# Fitting a minibinder to a cupin barrel

A histidine, flanked by an arginine and a phenylalanine, marks a strand at the binding site of the target, Cupin 2 conserved barrel domain-containing protein. Its partner here is a 92-residue minibinder. All structures and binding outcomes below are computed rather than measured.

Target: MKNYDLNEKIIFSDEKPIKRHFLNAKGFHAALICLKSGVEIPPHPEDYSVLLTVLEGKGIFTDINGEFTLTKNQSIYMKKDEIRGIKAMENLVVLGIQDRSKN

Starting binder: MILRLKDGDFEVIIIYPDGKIVILPATADSSKSSQKVTFNGKEYNGYFDRYSFWLVPADAPEDTDDIIDFRPIEIWIEEVDGKQRLIVITLN

Co-folded model of the target and the binder:
């Protein structure tokens, strides 16, 4: 299969964010990240860069420069080793494209 | 906090909501983006971060649908007597 319907992957938890990986391509991985309204991913670092694009809803995205409110079709780039956080203002669906290239 | 394993053998400890525990032998190699994980007698490339843990069969093509996604609600690293364990509390 070479195409994906991300609507089929949307799952919310009352307590925690849900991240579902659906593509492990050469050089990058893709995941769908779902947060029910009021759920958050507290600011924390990861050892990969990621482009986060809002597909549905509205959320507050946090990096080293501050907080940014994003809604459908808006994106933010989070650099390797830098903090990133997400707080859902509504039920939030985010596409994450993770840079898996070394160096 | 970045979850980072020291190179070498470790165990993945999967804890299910009903209290079931599954132990997966694994090997970390910091030069790679994946961990080598054995599950049900088969070899997988394992991936994790603060909110995820998933396995892809080691021989799968890059566009495979054959992904085992554990969808953890909690994940952390413990070290006991010099042995590392990745603790994975699953949603289901």
């Amino acid at each position: 299969m070479k195409n994906y319907d991300l609507n089929e992957k949307i799952i919310f938890s009352d307590e925690k964010p849900i991240k579902r990986h659906f593509l492990n391509a050469k050089g990058f991985h893709a995941a769908l990240i779902c947060l029910k309204s009021g759920v958050e991913i507290p600011p924390h670092p990861e050892d990969y860069s990621v482009l986060l694009t809002v597909l549905e809803g509205k959320g507050i995205f946090t990096d080293i420069n501050g907080e940014f409110t994003l809604t459908k079709n808006q994106s933010i780039y989070m650099k390797k080793d830098e903090i990133r956080g997400i707080k859902a203002m509504e039920n939030l669906v985010v596409l994450g494209i993770q840079d898996r290239s070394k160096n | 906090m970045i979850l980072r394993l020291k190179d070498g053998d470790f165990e993945v400890i999967i804890i299910y909501p009903d209290g079931k525990i599954v132990i997966l032998p694994a090997t970390a190699d910091s030069s790679k983006s994946s961990q080598k994980v054995t599950f049900n007698g088969k070899e997988y490339n394992g991936y994790f971060d603060r909110y995820s843990f998933w396995l892809v069969p080691a021989d799968a093509p890059e566009d495979t649908d054959d992904i085992i996604d554990f969808r953890p609600i909690e994940i952390w690293i413990e070290e006991v007597d010099g042995k590392q364990r990745l603790i994975v509390i699953t949603l289901n």

Every swap is in the binder, and each trial begins from, and is compared with, the best design so far.

## Trial 1

Binder V22, on strand 2, has no lasting target contact, while E74, on strand 7, forms a salt bridge with target K16. What do V22E and E74D do?

Prediction: The variant ties in silico and is set aside. Neither new residue holds a contact. Aspartate may be too short to reach K16, and the bridge appears dispensable.

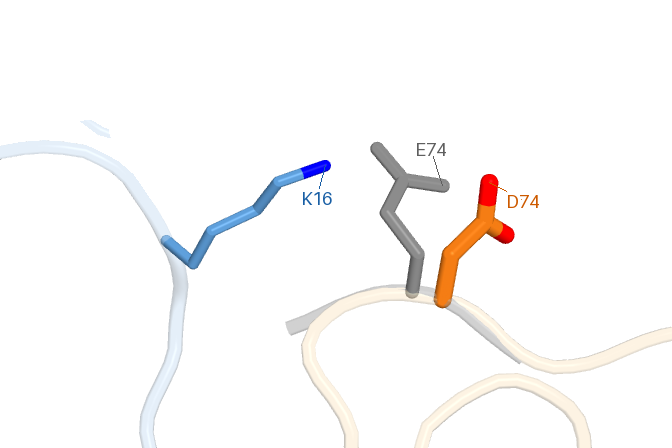
E74D near target K16, with the old side chain gray, the new one orange and target residues blue. These views use one predicted model apiece and draw its polar contacts as dashes; a bond that most other predictions lack is treated as absent in the text.

## Trial 2

Binder I67, on strand 6, rests against target F22. How does I67R fare?

Prediction: It is about level by the score, so I67 stays. Arginine still touches F22 and hydrogen-bonds to target N24 and the backbone of H21 and F22. Losses elsewhere, including binder D69's bond to H21, may offset these gains.

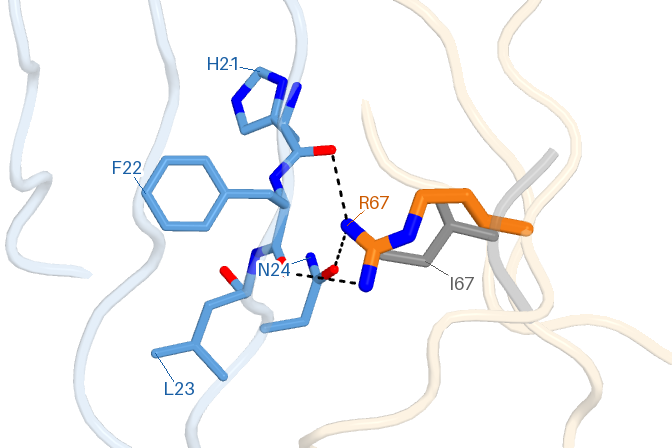
I67R beside target H21, F22, L23 and N24.

## Trial 3

On strand 5, binder W54 lies against target H21 and H29 and hydrogen-bonds to N24. Binder loop residue L91 touches target I18. What follows from W54S with L91G?

Prediction: Computed stability hardly moves, and neither swap is kept. Both smaller residues lose their contacts, though a new salt bridge from binder R4 to target D81 may compensate.

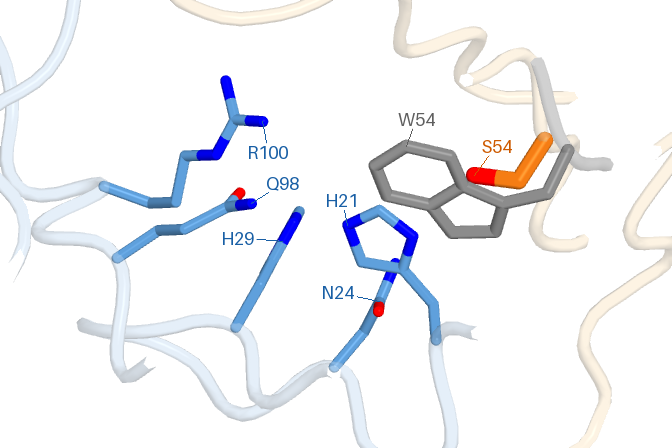
W54S with target H21, N24, H29, Q98 and R100.

## Trial 4

The binder's first residue, M1, grazes target loop residues H44 and P45. What does M1E change?

Prediction: The variant outperforms the starting design in silico, and M1E is carried forward. Glutamate only brushes P45, so the contacts do not explain the gain.

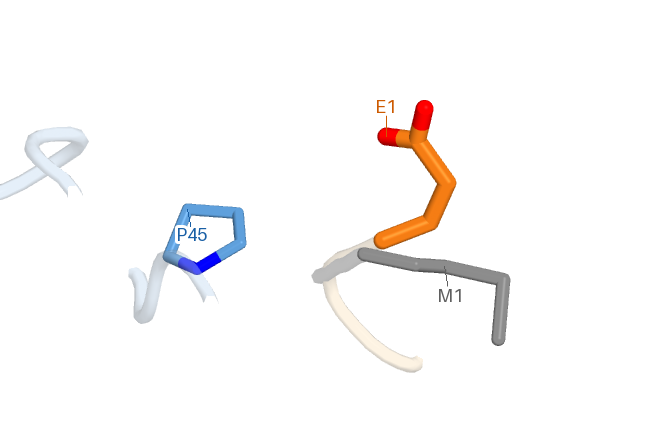
M1E next to target P45.

## Trial 5

Binder D49, on strand 4, forms a salt bridge with target K19, hydrogen-bonds to Y48 and lies against the like-charged E46. Binder loop residue R71 sits near another positive charge, target R20. How do D49K and R71W fare together?

Prediction: The pair is predicted to destabilize the complex greatly and is dropped. The binder cannot be placed reliably, leaving its new contacts unknown. Lysine may turn attraction to K19 into repulsion, but neither swap is tested alone.

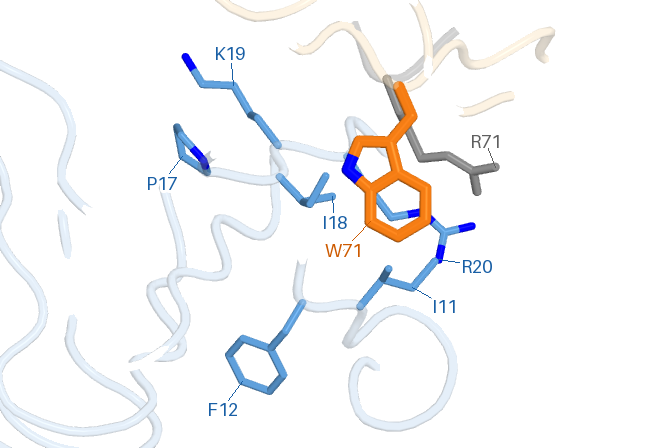
R71W, laid onto the earlier design's pose, near target I11, I18, K19 and R20.

## Trial 6

Binder E1 skims target P45, and binder E74 has no persistent contact in the current model. What about E1D with E74W?

Prediction: The variant roughly matches the best design so far in silico and is not adopted. Aspartate keeps the charge and the faint P45 contact, while tryptophan finds no steady partner.

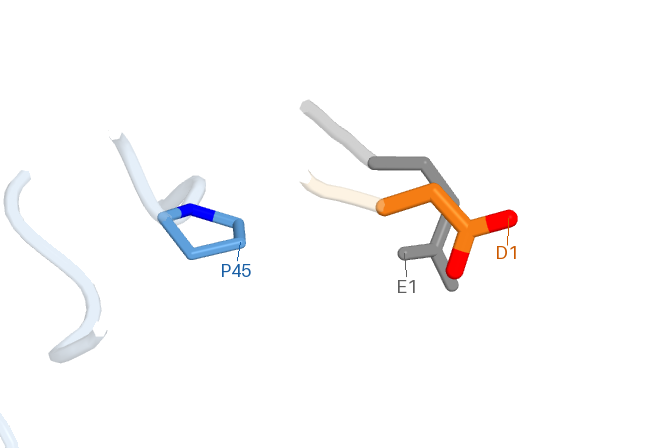
E1D beside target P45.

## Trial 7

Binder loop residue E62 touches target A25 and hydrogen-bonds to the K26 backbone. Binder D69, on strand 6, now only grazes target K19, R20 and H21. What do E62D and D69N bring?

Prediction: The variant is far superior by the score, and both swaps are kept. N69 settles against target R20 and H21 and hydrogen-bonds to the H21 backbone. D62 makes only glancing contact, but its neighbours gain hydrogen bonds: binder D63 to the target K26 backbone, T64 backbone-to-backbone with target N24, and D65 to target Y4.

Asparagine can donate a hydrogen bond, unlike charged aspartate, which may suit the target strand. The shorter residue at 62 may also let the loop reseat. The credit cannot be divided.

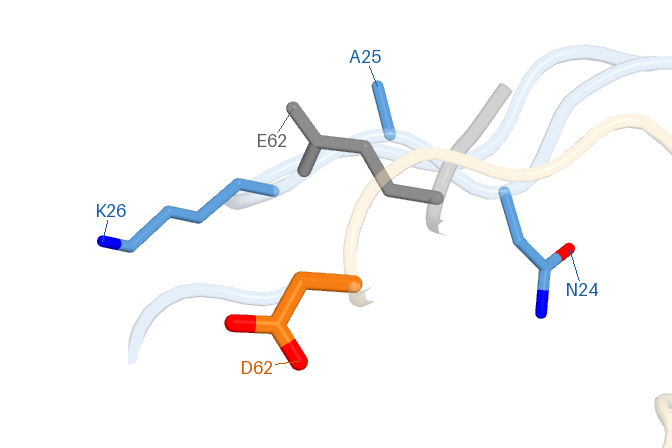
E62D near target N24, A25 and K26.

## Trial 8

Binder E1 still lightly touches target P45. How does the aromatic swap E1F compare?

Prediction: It underperforms in silico, so E1 remains. Phenylalanine merely skims target H44 and P45, as methionine does. The variants tried suggest that this probably exposed terminus prefers an acid to a hydrophobic group, though no specific contact shows why.

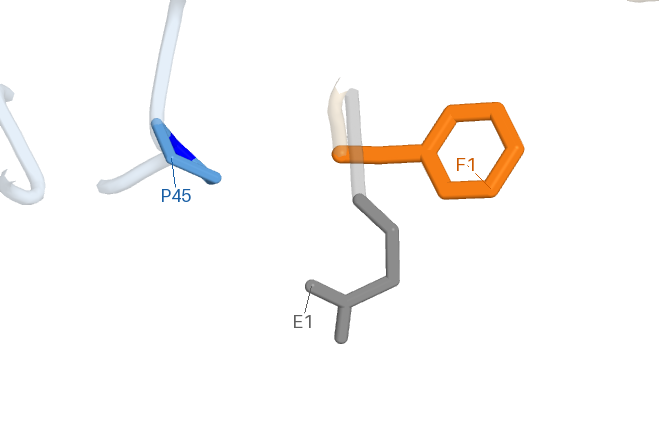
E1F alongside target P45.

## Trial 9

Binder I73, on strand 7, leans on target K16. Does I73L make a difference?

Prediction: Modelled stability is essentially unchanged, and I73 stays. Leucine keeps the contact, suggesting that either isomer can cover lysine's hydrocarbon stem.

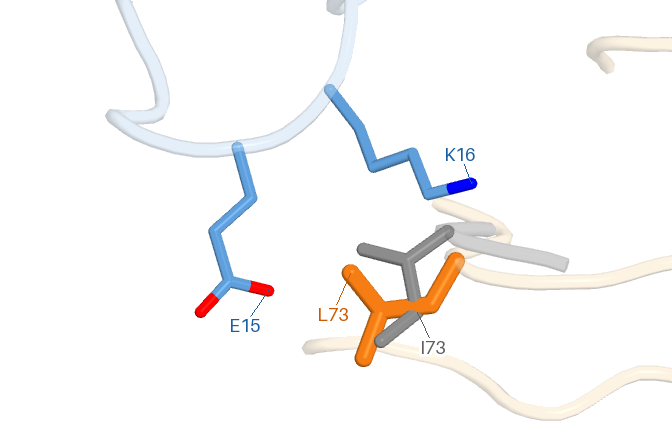
I73L with target E15 and K16.

## Trial 10

Binder I2 lies along target P45, E46 and D47, while binder S31, also in a loop, has no regular partner. What is the effect of I2K with S31M?

Prediction: The pair is inferior by the score and is discarded. Lysine still touches P45 and E46 and adds salt bridges to target D47 and D81, while M31 makes no lasting contact. The bridges may not repay the cost of stripping water from the charges, although S31M could also be responsible.

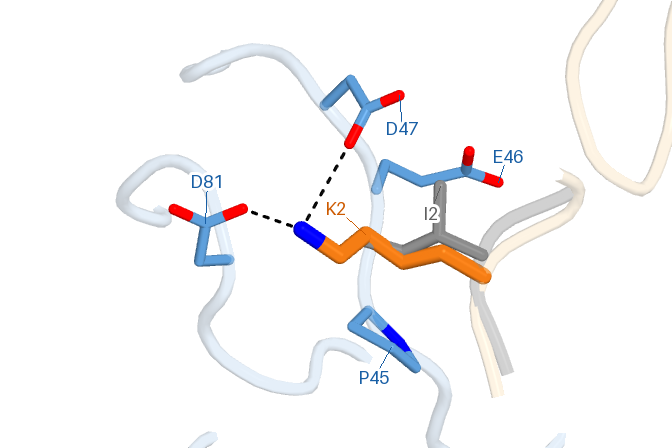
I2K among target P45, E46, D47 and D81.

## Trial 11

Binder R71, near target R20 in the starting design, now just brushes target I11. What happens when R71E reverses its charge?

Prediction: The swap is predicted to stabilize the complex and is carried forward. Glutamate fits against target I18 and R20 and forms a salt bridge with R20. Replacing a like charge with an opposite one probably explains the gain.

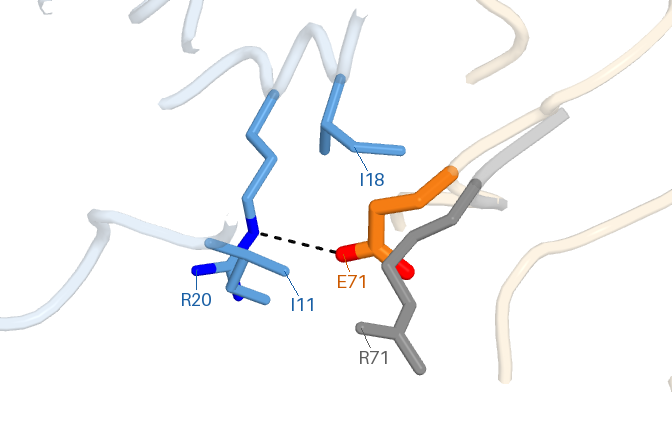
R71E with target I11, I18 and R20.

## Trial 12

Binder loop residue T64 shares a backbone-to-backbone hydrogen bond with target N24. How does T64Q perform?

Prediction: It underperforms by a wide margin in silico, and T64 stays. Glutamine scarcely reaches N24 and the bond disappears, although binder V56 gains contact with N24. Threonine's branched side chain may hold the loop in the shape that this bond requires.

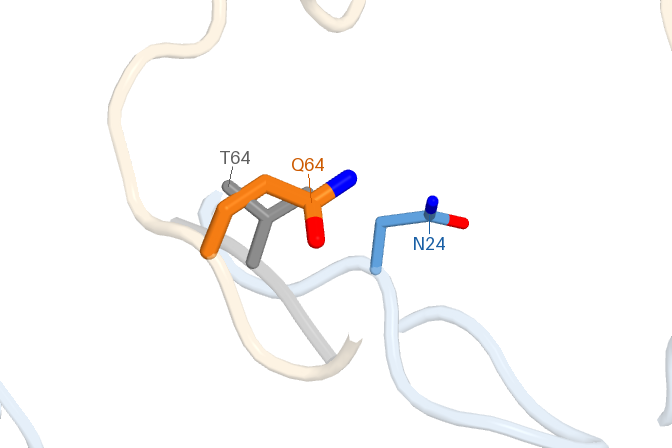
T64Q next to target N24.

## Trial 13

Binder loop residue Y51 nestles against target P17, I41 and H44. What does Y51D do?

Prediction: The swap is predicted to destabilize the complex and is not kept. Aspartate only grazes those residues and target K19. This largely nonpolar patch likely suits a broad ring better than a small charged group.

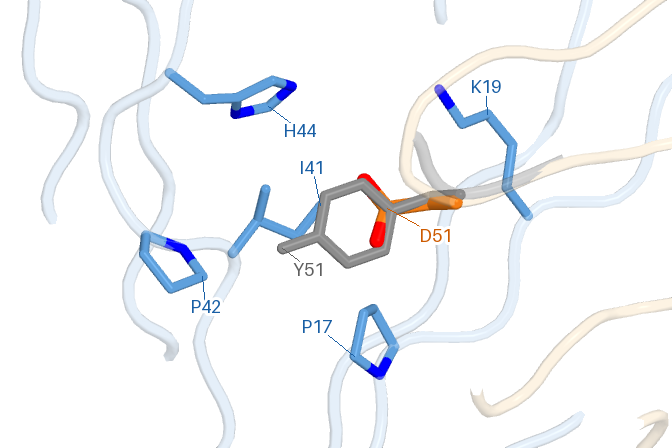
Y51D near target P17, K19, I41 and H44.

## Trial 14

Binder T64 bonds to the target N24 backbone, and binder I67 now lies across target H21, F22 and L23. What comes of T64H with I67T?

Prediction: By the score, the variant is far inferior, and both swaps are dropped. Histidine touches target Y4, L23 and N24 and bonds to the N24 backbone, but the backbone-to-backbone pairing is gone. T67 trades its packing for a hydrogen bond to N24, and binder D65 loses target Y4. Either a disturbed loop or lost nonpolar contact could account for the result.

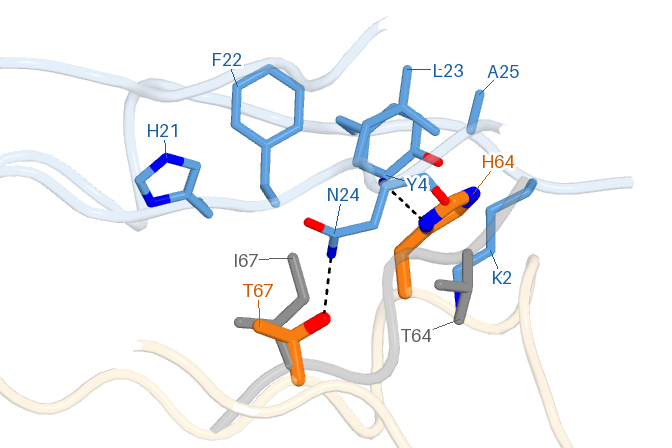
T64H and I67T, with the old binder laid onto the new pose, near target Y4 and H21 through A25.

## Trial 15

Binder D62 has only light contact with target N24, A25 and K26. How does D62Q compare?

Prediction: The two designs are about even in silico, so D62 is retained. Glutamine rests against K26 without evident benefit, suggesting that neither a negative charge nor a short side chain is essential here.

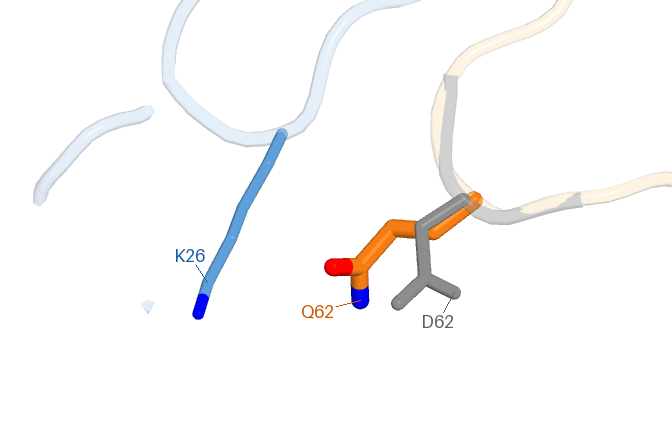
D62Q beside target K26.

## Trial 16

Binder loop residue D63 touches target A25 and hydrogen-bonds to the K26 backbone. What does D63T change?

Prediction: Computed stability stays about the same, and D63 remains. Threonine reproduces both contacts, so a small polar side chain appears sufficient.

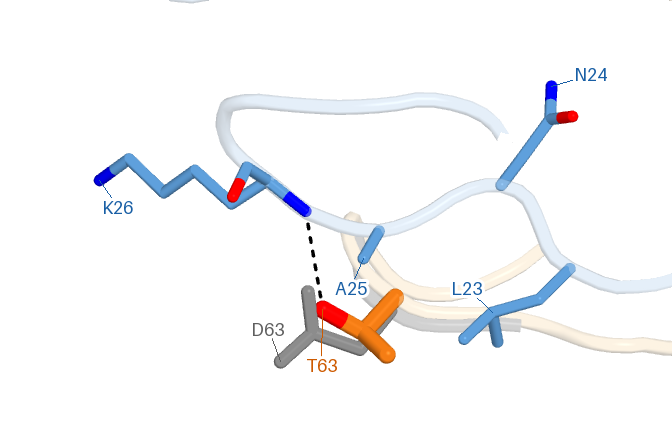
D63T with target L23, N24, A25 and K26.

## Trial 17

Binder I67 covers target strand residues H21, F22 and L23. What is the effect of I67N?

Prediction: The variant underperforms heavily in silico and is rejected. Asparagine hydrogen-bonds to target N24 and the H21 backbone but gives up the packing, and binder E74 and L91 lose their contacts with target K16 and I18. Nonpolar coverage of F22 probably matters: arginine's long stem preserves it in trial 2, on an earlier design, whereas threonine and asparagine do not.

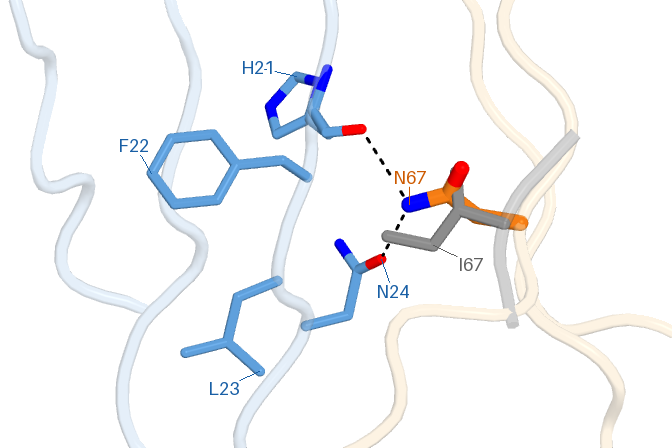
I67N near target H21, F22, L23 and N24.

## The final design

The overall best carries M1E, E62D, D69N and R71E. It far outperforms the starting design in silico, and its interface is predicted with confidence.

Final binder: EILRLKDGDFEVIIIYPDGKIVILPATADSSKSSQKVTFNGKEYNGYFDRYSFWLVPADAPDDTDDIINFEPIEIWIEEVDGKQRLIVITLN

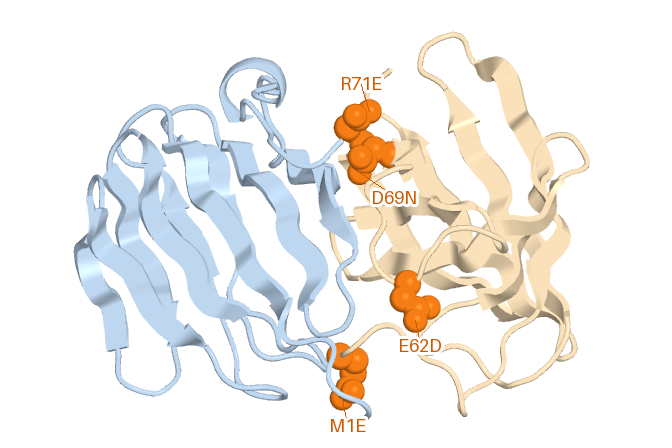
The whole final complex, with the target pale blue, the binder pale orange and side chains that differ from the start as orange spheres.

## What this target wants from a binder

The predictions favor a binder that follows the target strand from I18 to N24. That means an acid at binder position 71 facing target R20, and a side chain at 67, such as isoleucine, with enough hydrocarbon to cover target F22. Threonine at 64 appears to support backbone pairing with target N24. Asparagine at 69 bonds to the target H21 backbone, though its benefit is seen only together with E62D.

Elsewhere, they favor tyrosine at 51 against target P17, I41 and H44, and an acid at position 1. Binder D49 and I2 look worth preserving, but that evidence comes from paired swaps. Binder positions 54, 62, 63, 73, 74 and 91 tolerate the alternatives tried.

The predictions argue against short polar residues at 67, longer side chains at 64, aspartate at 51 and a hydrophobic first residue. Extra hydrogen bonds alone do not ensure better predicted binding, especially when they replace nonpolar packing.